A tyrosine on one of the target's helices stood out at this site, its ring offering a broad packing surface beside a strip of hydrophobic side chains. The target was a BTB domain-containing protein from spiders of the Araneoidea, possibly just one domain of it, and the binder was a 68-residue minibinder. All structures and binding changes described here came from computation rather than experiment.

Target sequence: MKENRDNKVNITDLTPQVFKTMLTYIYSGKTGELTVQSAGELLFAADKYELLDLKRVCCDKLKSCISVENVLKTLVLGYLHDKDLKMFAMDFICNSCEEFEALEKTTEWKNLREKIPSLAMDVLTGLVKSKDKKLKRYK

Starting binder: MSEEQKSMTQKLKKIIELAKEFLSNEDLDDEEKIEIKFILKKAMKKYPDVLKNDPELAEEFKEVAYNN

The predicted pose of the binder on its target:
Amino acid sequence: MKENRDNKVNITDLTPQVFKTMLTYIYSGKTGELTVQSAGELLFAADKYELLDLKRVCCDKLKSCISVENVLKTLVLGYLHDKDLKMFAMDFICNSCEEFEALEKTTEWKNLREKIPSLAMDVLTGLVKSKDKKLKRYK
Amino acid sequence: MSEEQKSMTQKLKKIIELAKEFLSNEDLDDEEKIEIKFILKKAMKKYPDVLKNDPELAEEFKEVAYNN
């Protein structure tokens, strides 16, 4: 049974489609076409089953597609599954600090604050440090 | 047996192990089971030499891919 989900951190069981993609990757080295959504689901599977090359494939896809619309979801995926992906998403947020006002209004930000407040605080701390660097350069 | 054949043997063992675990899931419908078994058949066709050198693994693949 599939559910519509609001960017929750909760881990879910693999869907048959994710599982088929994972098996195909193991024997062929190919995932086929990935979306941001399917790469995130496959990252969970790759992490669960310790398929390090597949984790890299999923993380590279998520990095290549990173945007204001998906960065918070990508940050959470990195927090859960891959430190390098987490840092990449954090750097994206901090380099786009003028757009954080829009991110702050999203359901994704509200969920992050409620579910993983320490990660939300890391984002805010990073944004403050980024603004401080910009202010010092205008001296 | 070469390092490449040992590596592929381990990948095929991983595939059959995972397929068995997933196929034991009571929530899968018949179409989903057929699709997973089709993937196993494709893996068998891609690596016949590996399976020839490991008949026990080959039989396990046949049993899972072709039995209900």
């Amino acid at each position: 049974m599939k559910e519509n989900r609001d960017n929750k951190v909760n881990i879910t069981d693999l869907t048959p489609q994710v599982f088929k993609t994972m098996l195909t990757y193991i024997y062929s080295g190919k995932t086929g076409e990935l979306t941001v959504q399917s790469a995130g689901e496959l990252l969970f599977a790759a992490d669960k089953y310790e398929l390090l090359d597949l984790k890299r494939v999923c993380c590279d896809k998520l990095k290549s597609c990173i945007s204001v619309e998906n960065v918070l979801k990508t940050l959470v995926l990195g927090y859960l599954h891959d430190k390098d992906l987490k840092m990449f998403a954090m750097d994206f947020i901090c380099n786009s600090c003028e757009e954080f006002e829009a991110l702050e209004k999203t359901t994704e930000w509200k969920n992050l604050r409620e579910k993983i407040p320490s990660l939300a605080m890391d984002v805010l701390t990073g944004l403050v440090k980024s603004k401080d660097k910009k202010l010092k350069r205008y001296k | 047996m070469s390092e490449e054949q040992k590596s592929m043997t381990q990948k095929l063992k991983k595939i059959i192990e995972l397929a068995k675990e997933f196929l034991s899931n009571e929530d899968l419908d018949d179409e989903e089971k057929i699709e997973i078994k089709f993937i196993l058949k494709k893996a068998m066709k891609k690596y016949p030499d590996v399976l020839k050198n490991d008949p026990e693994l080959a039989e396990e693949f046949k049993e899972v891919a072709y039995n209900n």

Two binder helices lay across the target's Pro16, Phe19, Leu23, Ile26 and that tyrosine, Tyr27, with Lys20 and Tyr49 alongside. Mutations always refer to the binder. Each design was built from and compared with the current lead, initially the starting binder.

## Design 1: A19E/E32D

The binder's Ala19 grazed the target's Phe19 and Leu23, while Glu32 rested on Pro16. A19E/E32D was predicted to impair binding. Glu19 packed against Leu23, and Asp32 kept Pro16 while adding a salt bridge to the target's Lys20. Placing a carboxylate against hydrophobic surface may have cost more than the bridge returned.

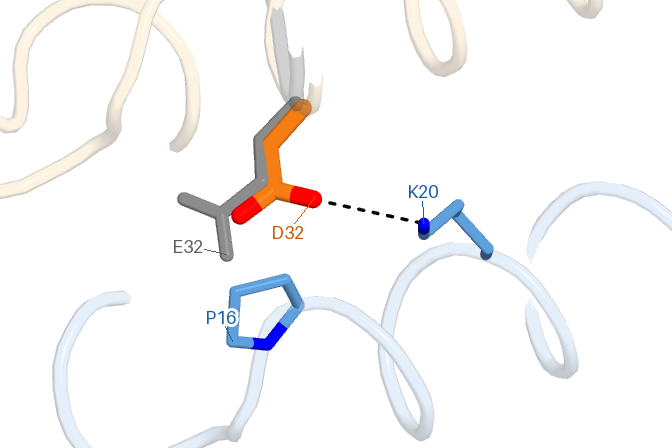
E32D near the target's Pro16 and Lys20, with the old binder laid onto the new pose (old side chain gray, new orange, target residues blue). In every panel, a dashed line is a polar contact in that particular model; the discussion ignores those that don't recur across predictions.

## Design 2: A19G/I36V

A19G/I36V shortened both Ala19 and Ile36, which packed on the target's Phe19. Predicted binding declined. Gly19 made no lasting contact and Val36 only brushed the target's Lys20 and Leu23. New hydrogen bonds to its Tyr49 and Tyr27 apparently could not offset thinner packing or glycine's tendency to loosen helices.

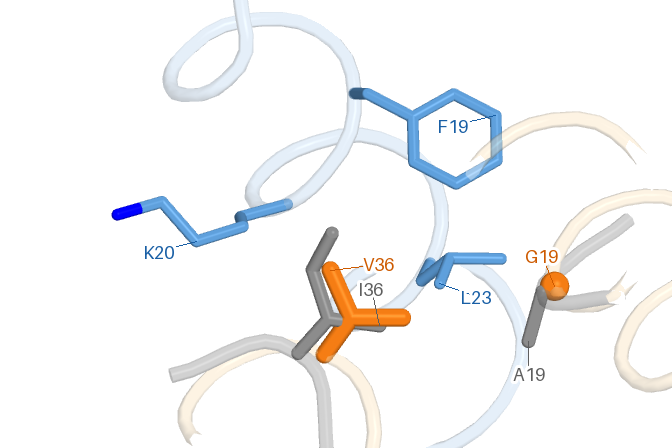
I36V and A19G with the target's Phe19, Lys20 and Leu23.

## Design 3: E32Q/I36Y

E32Q/I36Y replaced the residues lying on the target's Pro16 and Phe19, respectively. The pair was predicted to impair binding severely, and no reliable pose emerged. Tyrosine may have been too bulky, though the lost charge could also have mattered.

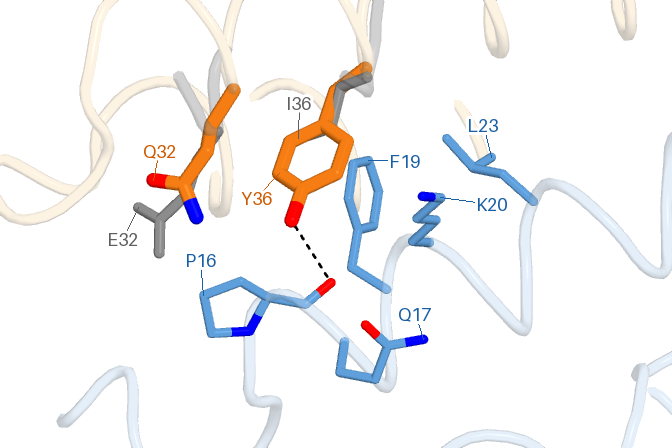
I36Y and E32Q with the target's Pro16, Gln17, Phe19, Lys20 and Leu23.

## Design 4: E35L/I39Q

The binder's Glu35 formed a salt bridge with the target's Lys20, and Ile39 packed on Lys20, Leu23 and Tyr27. With E35L/I39Q, predicted binding fell sharply, leaving the pose uncertain. Removing a charge partner while making a hydrophobic contact polar plausibly mismatched both positions.

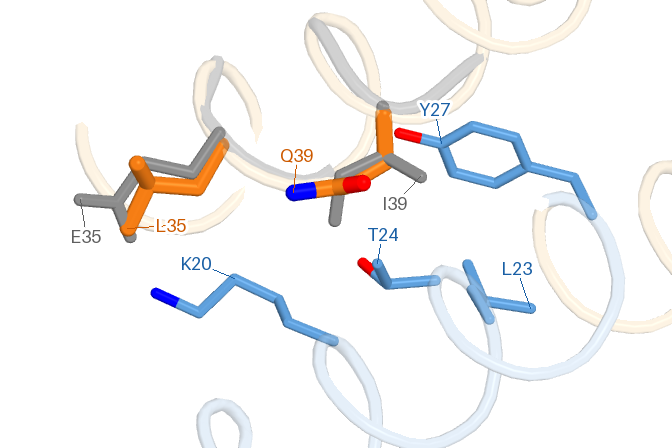
I39Q and E35L, laid onto the earlier design's pose, with the target's Lys20, Leu23, Thr24 and Tyr27.

## Design 5: L18M/E32I

L18M/E32I altered Leu18, which touched the target's Phe19 and Tyr49, and Glu32, beside Pro16. A large impairment of binding was predicted. Without a trustworthy pose, the cause could have been either methionine's different shape or the loss of an acid near the target's Lys20.

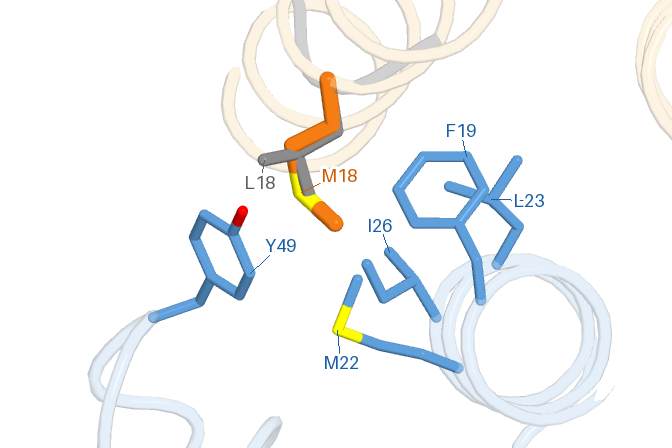
L18M, laid onto the earlier design's pose, with the target's Phe19, Met22, Leu23, Ile26 and Tyr49.

## Design 6: E21L/F22H

The binder's Glu21 had no stable contact, whereas Phe22 lay against the target's Leu14, Pro16 and Phe19. The model predicted that E21L/F22H would impair binding. Leu21 just reached the target's Ile11, and His22 kept Leu14 and Phe19 but lost Pro16. The smaller, more polar ring probably suited this greasy patch less well.

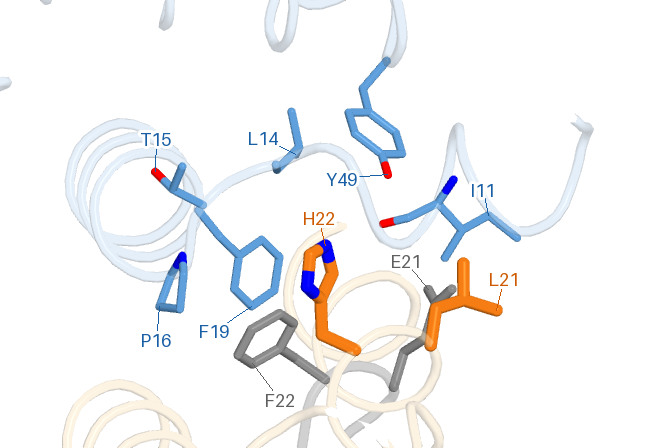
F22H and E21L with the target's Ile11, Leu14, Thr15, Pro16, Phe19 and Tyr49.

## Design 7: I15V/A43V

The binder's Ile15 spanned the target's Leu23, Ile26 and Tyr27, and Ala43 met Tyr27. I15V/A43V was predicted to improve binding and became the current lead. Val15 retained only Leu23, while Val43 stayed on Tyr27. The binder's Lys14 gained a salt bridge with Glu50, and its Leu40 reached Leu23. Shifting bulk between the helices may have seated them better, although neither mutation was tested alone.

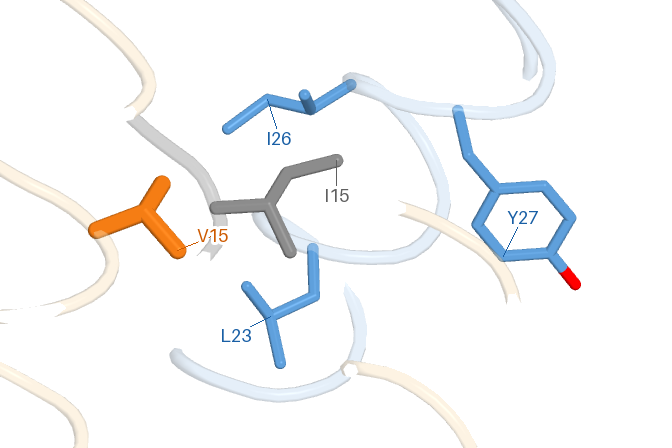
I15V with the target's Leu23, Ile26 and Tyr27.

## Design 8: K14E

Besides pairing with the target's Glu50, the binder's Lys14 packed on Tyr49 and hydrogen-bonded to its backbone. K14E left predicted binding essentially unchanged and was not retained. Glu14 kept only the packing, while the binder's Lys6 reached Glu50. The lost polar contacts were apparently dispensable, as solvent-exposed ones often are.

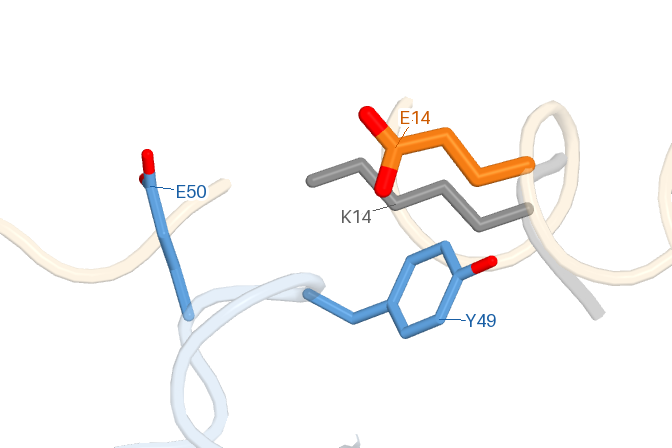
K14E with the target's Tyr49 and Glu50.

## Design 9: Q10R/I39L

The binder's Gln10 had no persistent contact, and Ile39 lay on the target's Lys20, Leu23 and Tyr27. Predicted binding improved with Q10R/I39L, which became the current lead. Arg10 stayed clear of the target, Leu39 kept the same partners, and the binder's Ile36 lost touch with Lys20. These contacts did not explain the gain, though both new residues favor helices.

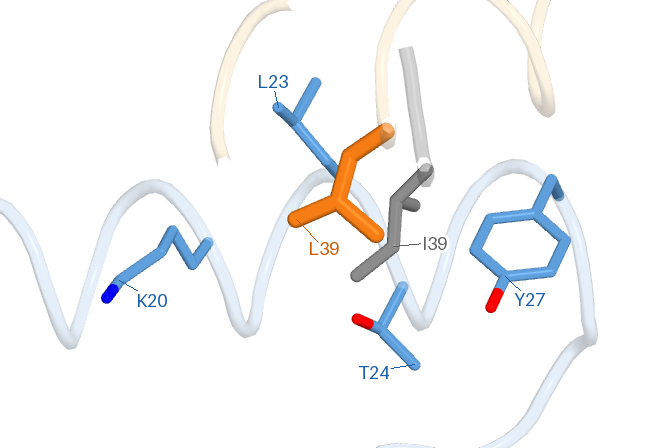
I39L with the target's Lys20, Leu23, Thr24 and Tyr27.

## Design 10: A19L

In the current lead, the binder's Ala19 packed on the target's Phe19. A19L was predicted to impair binding greatly. Leucine kept that contact, but the binder's Leu40 left Leu23 while Glu35 and Ile36 settled against Lys20. The larger side chain may have disturbed how the helices sat.

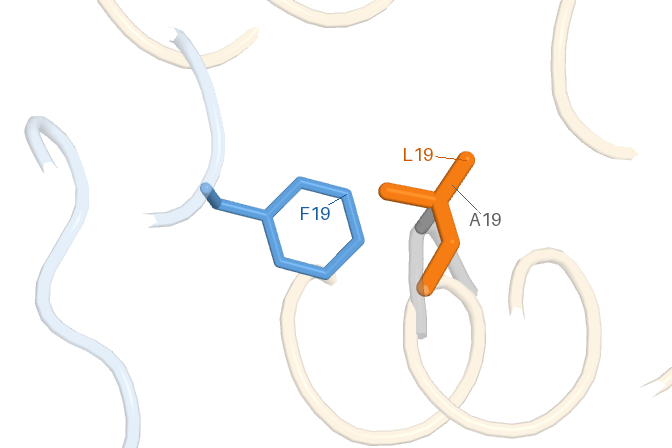
A19L with the target's Phe19.

## Design 11: A19W

A19W put tryptophan in place of the same alanine against the target's Phe19. Predicted binding weakened, though less than with leucine. Trp19 touched Phe19, but the binder's Phe22 no longer did, despite added packing on the target's Met22 and Lys20. Crowding was plausible, yet size alone could not explain why leucine fared worse.

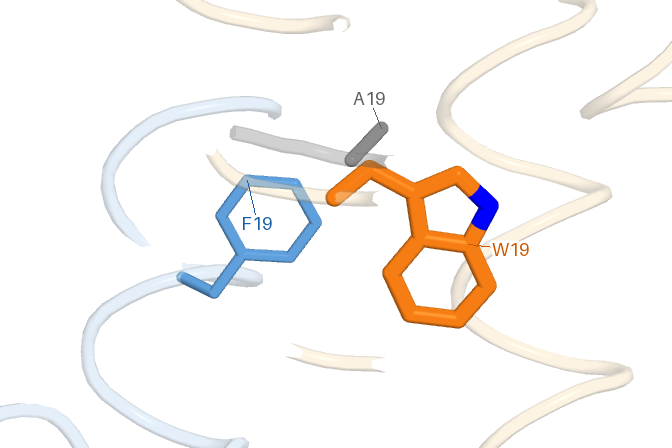
A19W with the target's Phe19.

## Design 12: V15Q

By now the binder's Val15 only skimmed the target's Phe19, Leu23 and Ile26. V15Q was predicted to improve binding and was carried forward as the current lead. Gln15 packed on the target's Met22, Leu23 and Ile26, probably because its longer, unbranched stem reached surface that valine could not. Elsewhere, the binder gained packing on Ile11 and Lys20, while its Lys11 lost a salt bridge to Asp53.

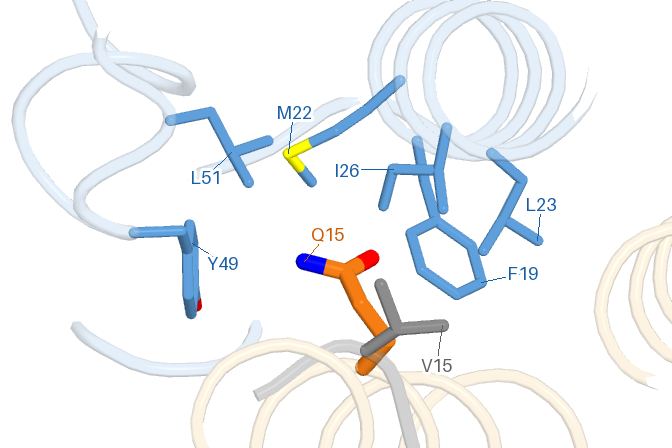
V15Q with the target's Phe19, Met22, Leu23, Ile26, Tyr49 and Leu51.

## Design 13: L18I/K42P

The binder's Leu18 rested on the target's Phe19 and Tyr49, and Lys42 on Tyr27. For L18I/K42P, the model predicted much weaker binding and found no dependable pose. Proline likely disrupted the second helix, although isoleucine's branching could also have contributed.

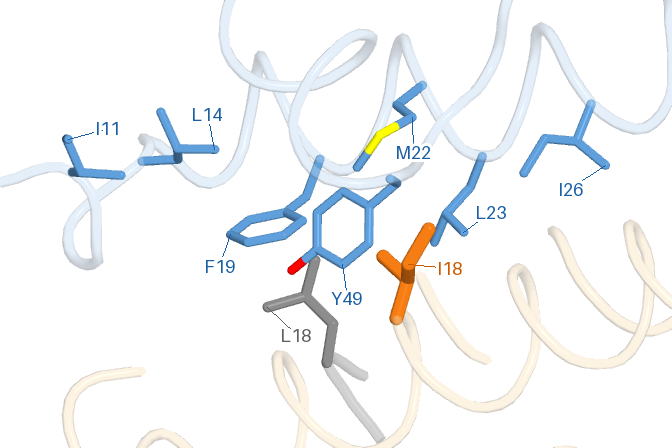
L18I with the target's Ile11, Leu14, Phe19, Met22, Leu23, Ile26 and Tyr49.

## Design 14: Q15V/F22M

Q15V/F22M replaced Gln15, lying on the target's Met22, Leu23 and Ile26, and Phe22, covering its Leu14, Thr15, Pro16 and Phe19. The combination was predicted to impair binding. The new methionine kept all of phenylalanine's partners, but Val15 made only glancing contacts. Together with design 12, this pointed toward the valine.

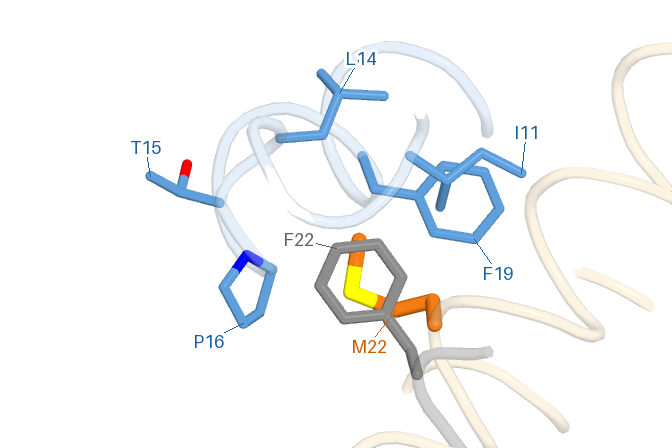
F22M with the target's Ile11, Leu14, Thr15, Pro16 and Phe19.

## Design 15: F22M/D27E

F22M/D27E combined the same replacement of Phe22 with one at the binder's Asp27, a loop residue without steady target contact. Predicted binding hardly moved, and the current lead stood. Methionine covered the target's Leu14, Pro16 and Phe19, apparently an adequate substitute for the ring, while Glu27 remained unengaged.

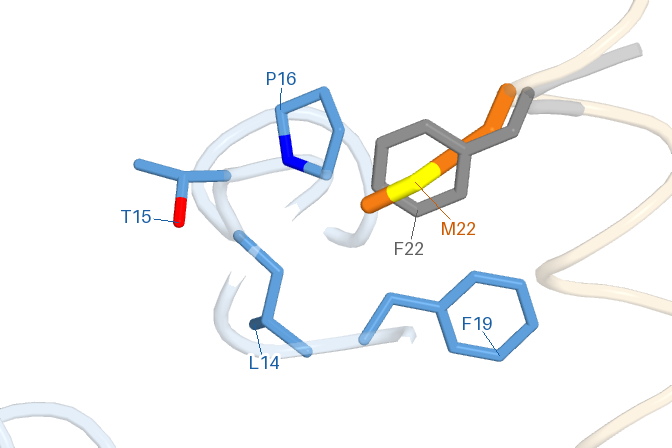
F22M with the target's Leu14, Thr15, Pro16 and Phe19.

## Design 16: M8D/K42P

The binder's Met8 made no regular contact, while Lys42 lay along the target's Tyr27. M8D/K42P was predicted to impair binding heavily, and the pose was unresolved. Sharing proline with design 13 strengthened the suspicion of a broken helix, though aspartate is also a poor helix former.

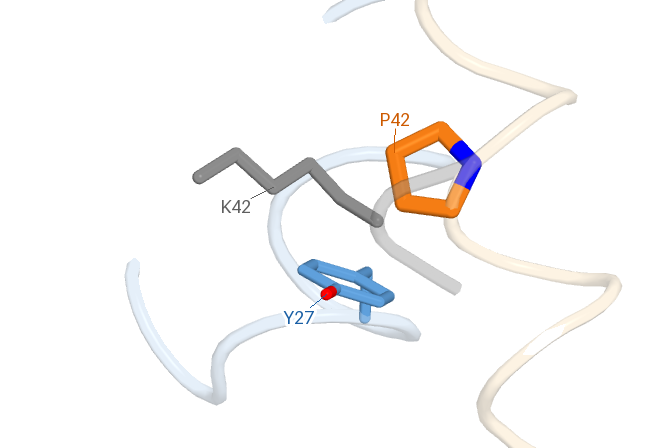
K42P with the target's Tyr27.

## Design 17: F22M

F22M alone replaced the ring over the target's Leu14, Thr15, Pro16 and Phe19. No appreciable change in binding was predicted, and phenylalanine was kept. Methionine packed on the target's Ile11, Pro16 and Phe19, suggesting that hydrophobic bulk mattered more than aromaticity and further implicating Q15V in design 14.

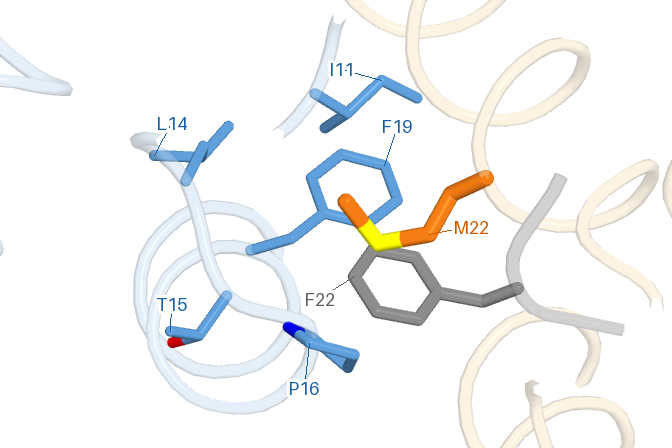
F22M with the target's Ile11, Leu14, Thr15, Pro16 and Phe19.

## What the predictions favored

Design 12 was the best overall. It carried Q10R/I15Q/I39L/A43V relative to the start, with a confidently modelled interface and far better predicted binding.

Final binder: MSEEQKSMTRKLKKQIELAKEFLSNEDLDDEEKIEIKFLLKKVMKKYPDVLKNDPELAEEFKEVAYNN

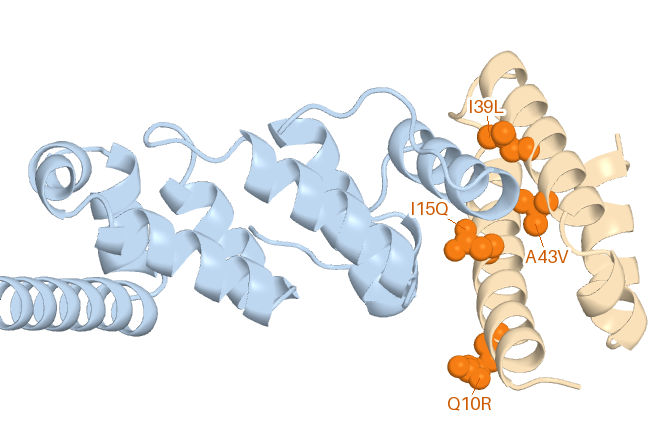
The final complex, with the target pale blue, the binder pale orange and side chains that differ from the start as orange spheres.

The predictions favored close, largely hydrophobic packing along the target's Phe19, Leu23, Ile26 and Tyr27. Around Phe19, the binder did best with Leu18, Ile36 and a small Ala19, while phenylalanine or methionine at position 22 covered Pro16 as well. Glutamine at position 15 outperformed valine in reaching the target's Met22, Leu23 and Ile26. On the second helix, Leu39 and Leu40 met Leu23, Val43 and the nearby Tyr47 met Ile26, and Lys42 and Lys46 lay along Tyr27.

The binder's acidic Glu32 and Glu35 complemented the target's Lys20, whereas the salt bridge to its Glu50 appeared optional. The clearest changes to avoid were leucine or tryptophan at binder position 19. The predictions also disfavored proline at 42, histidine at 22, glutamine at 39, valine or tyrosine at 36, replacing Leu18 and removing the acids near Lys20, although each was seen only alongside another mutation.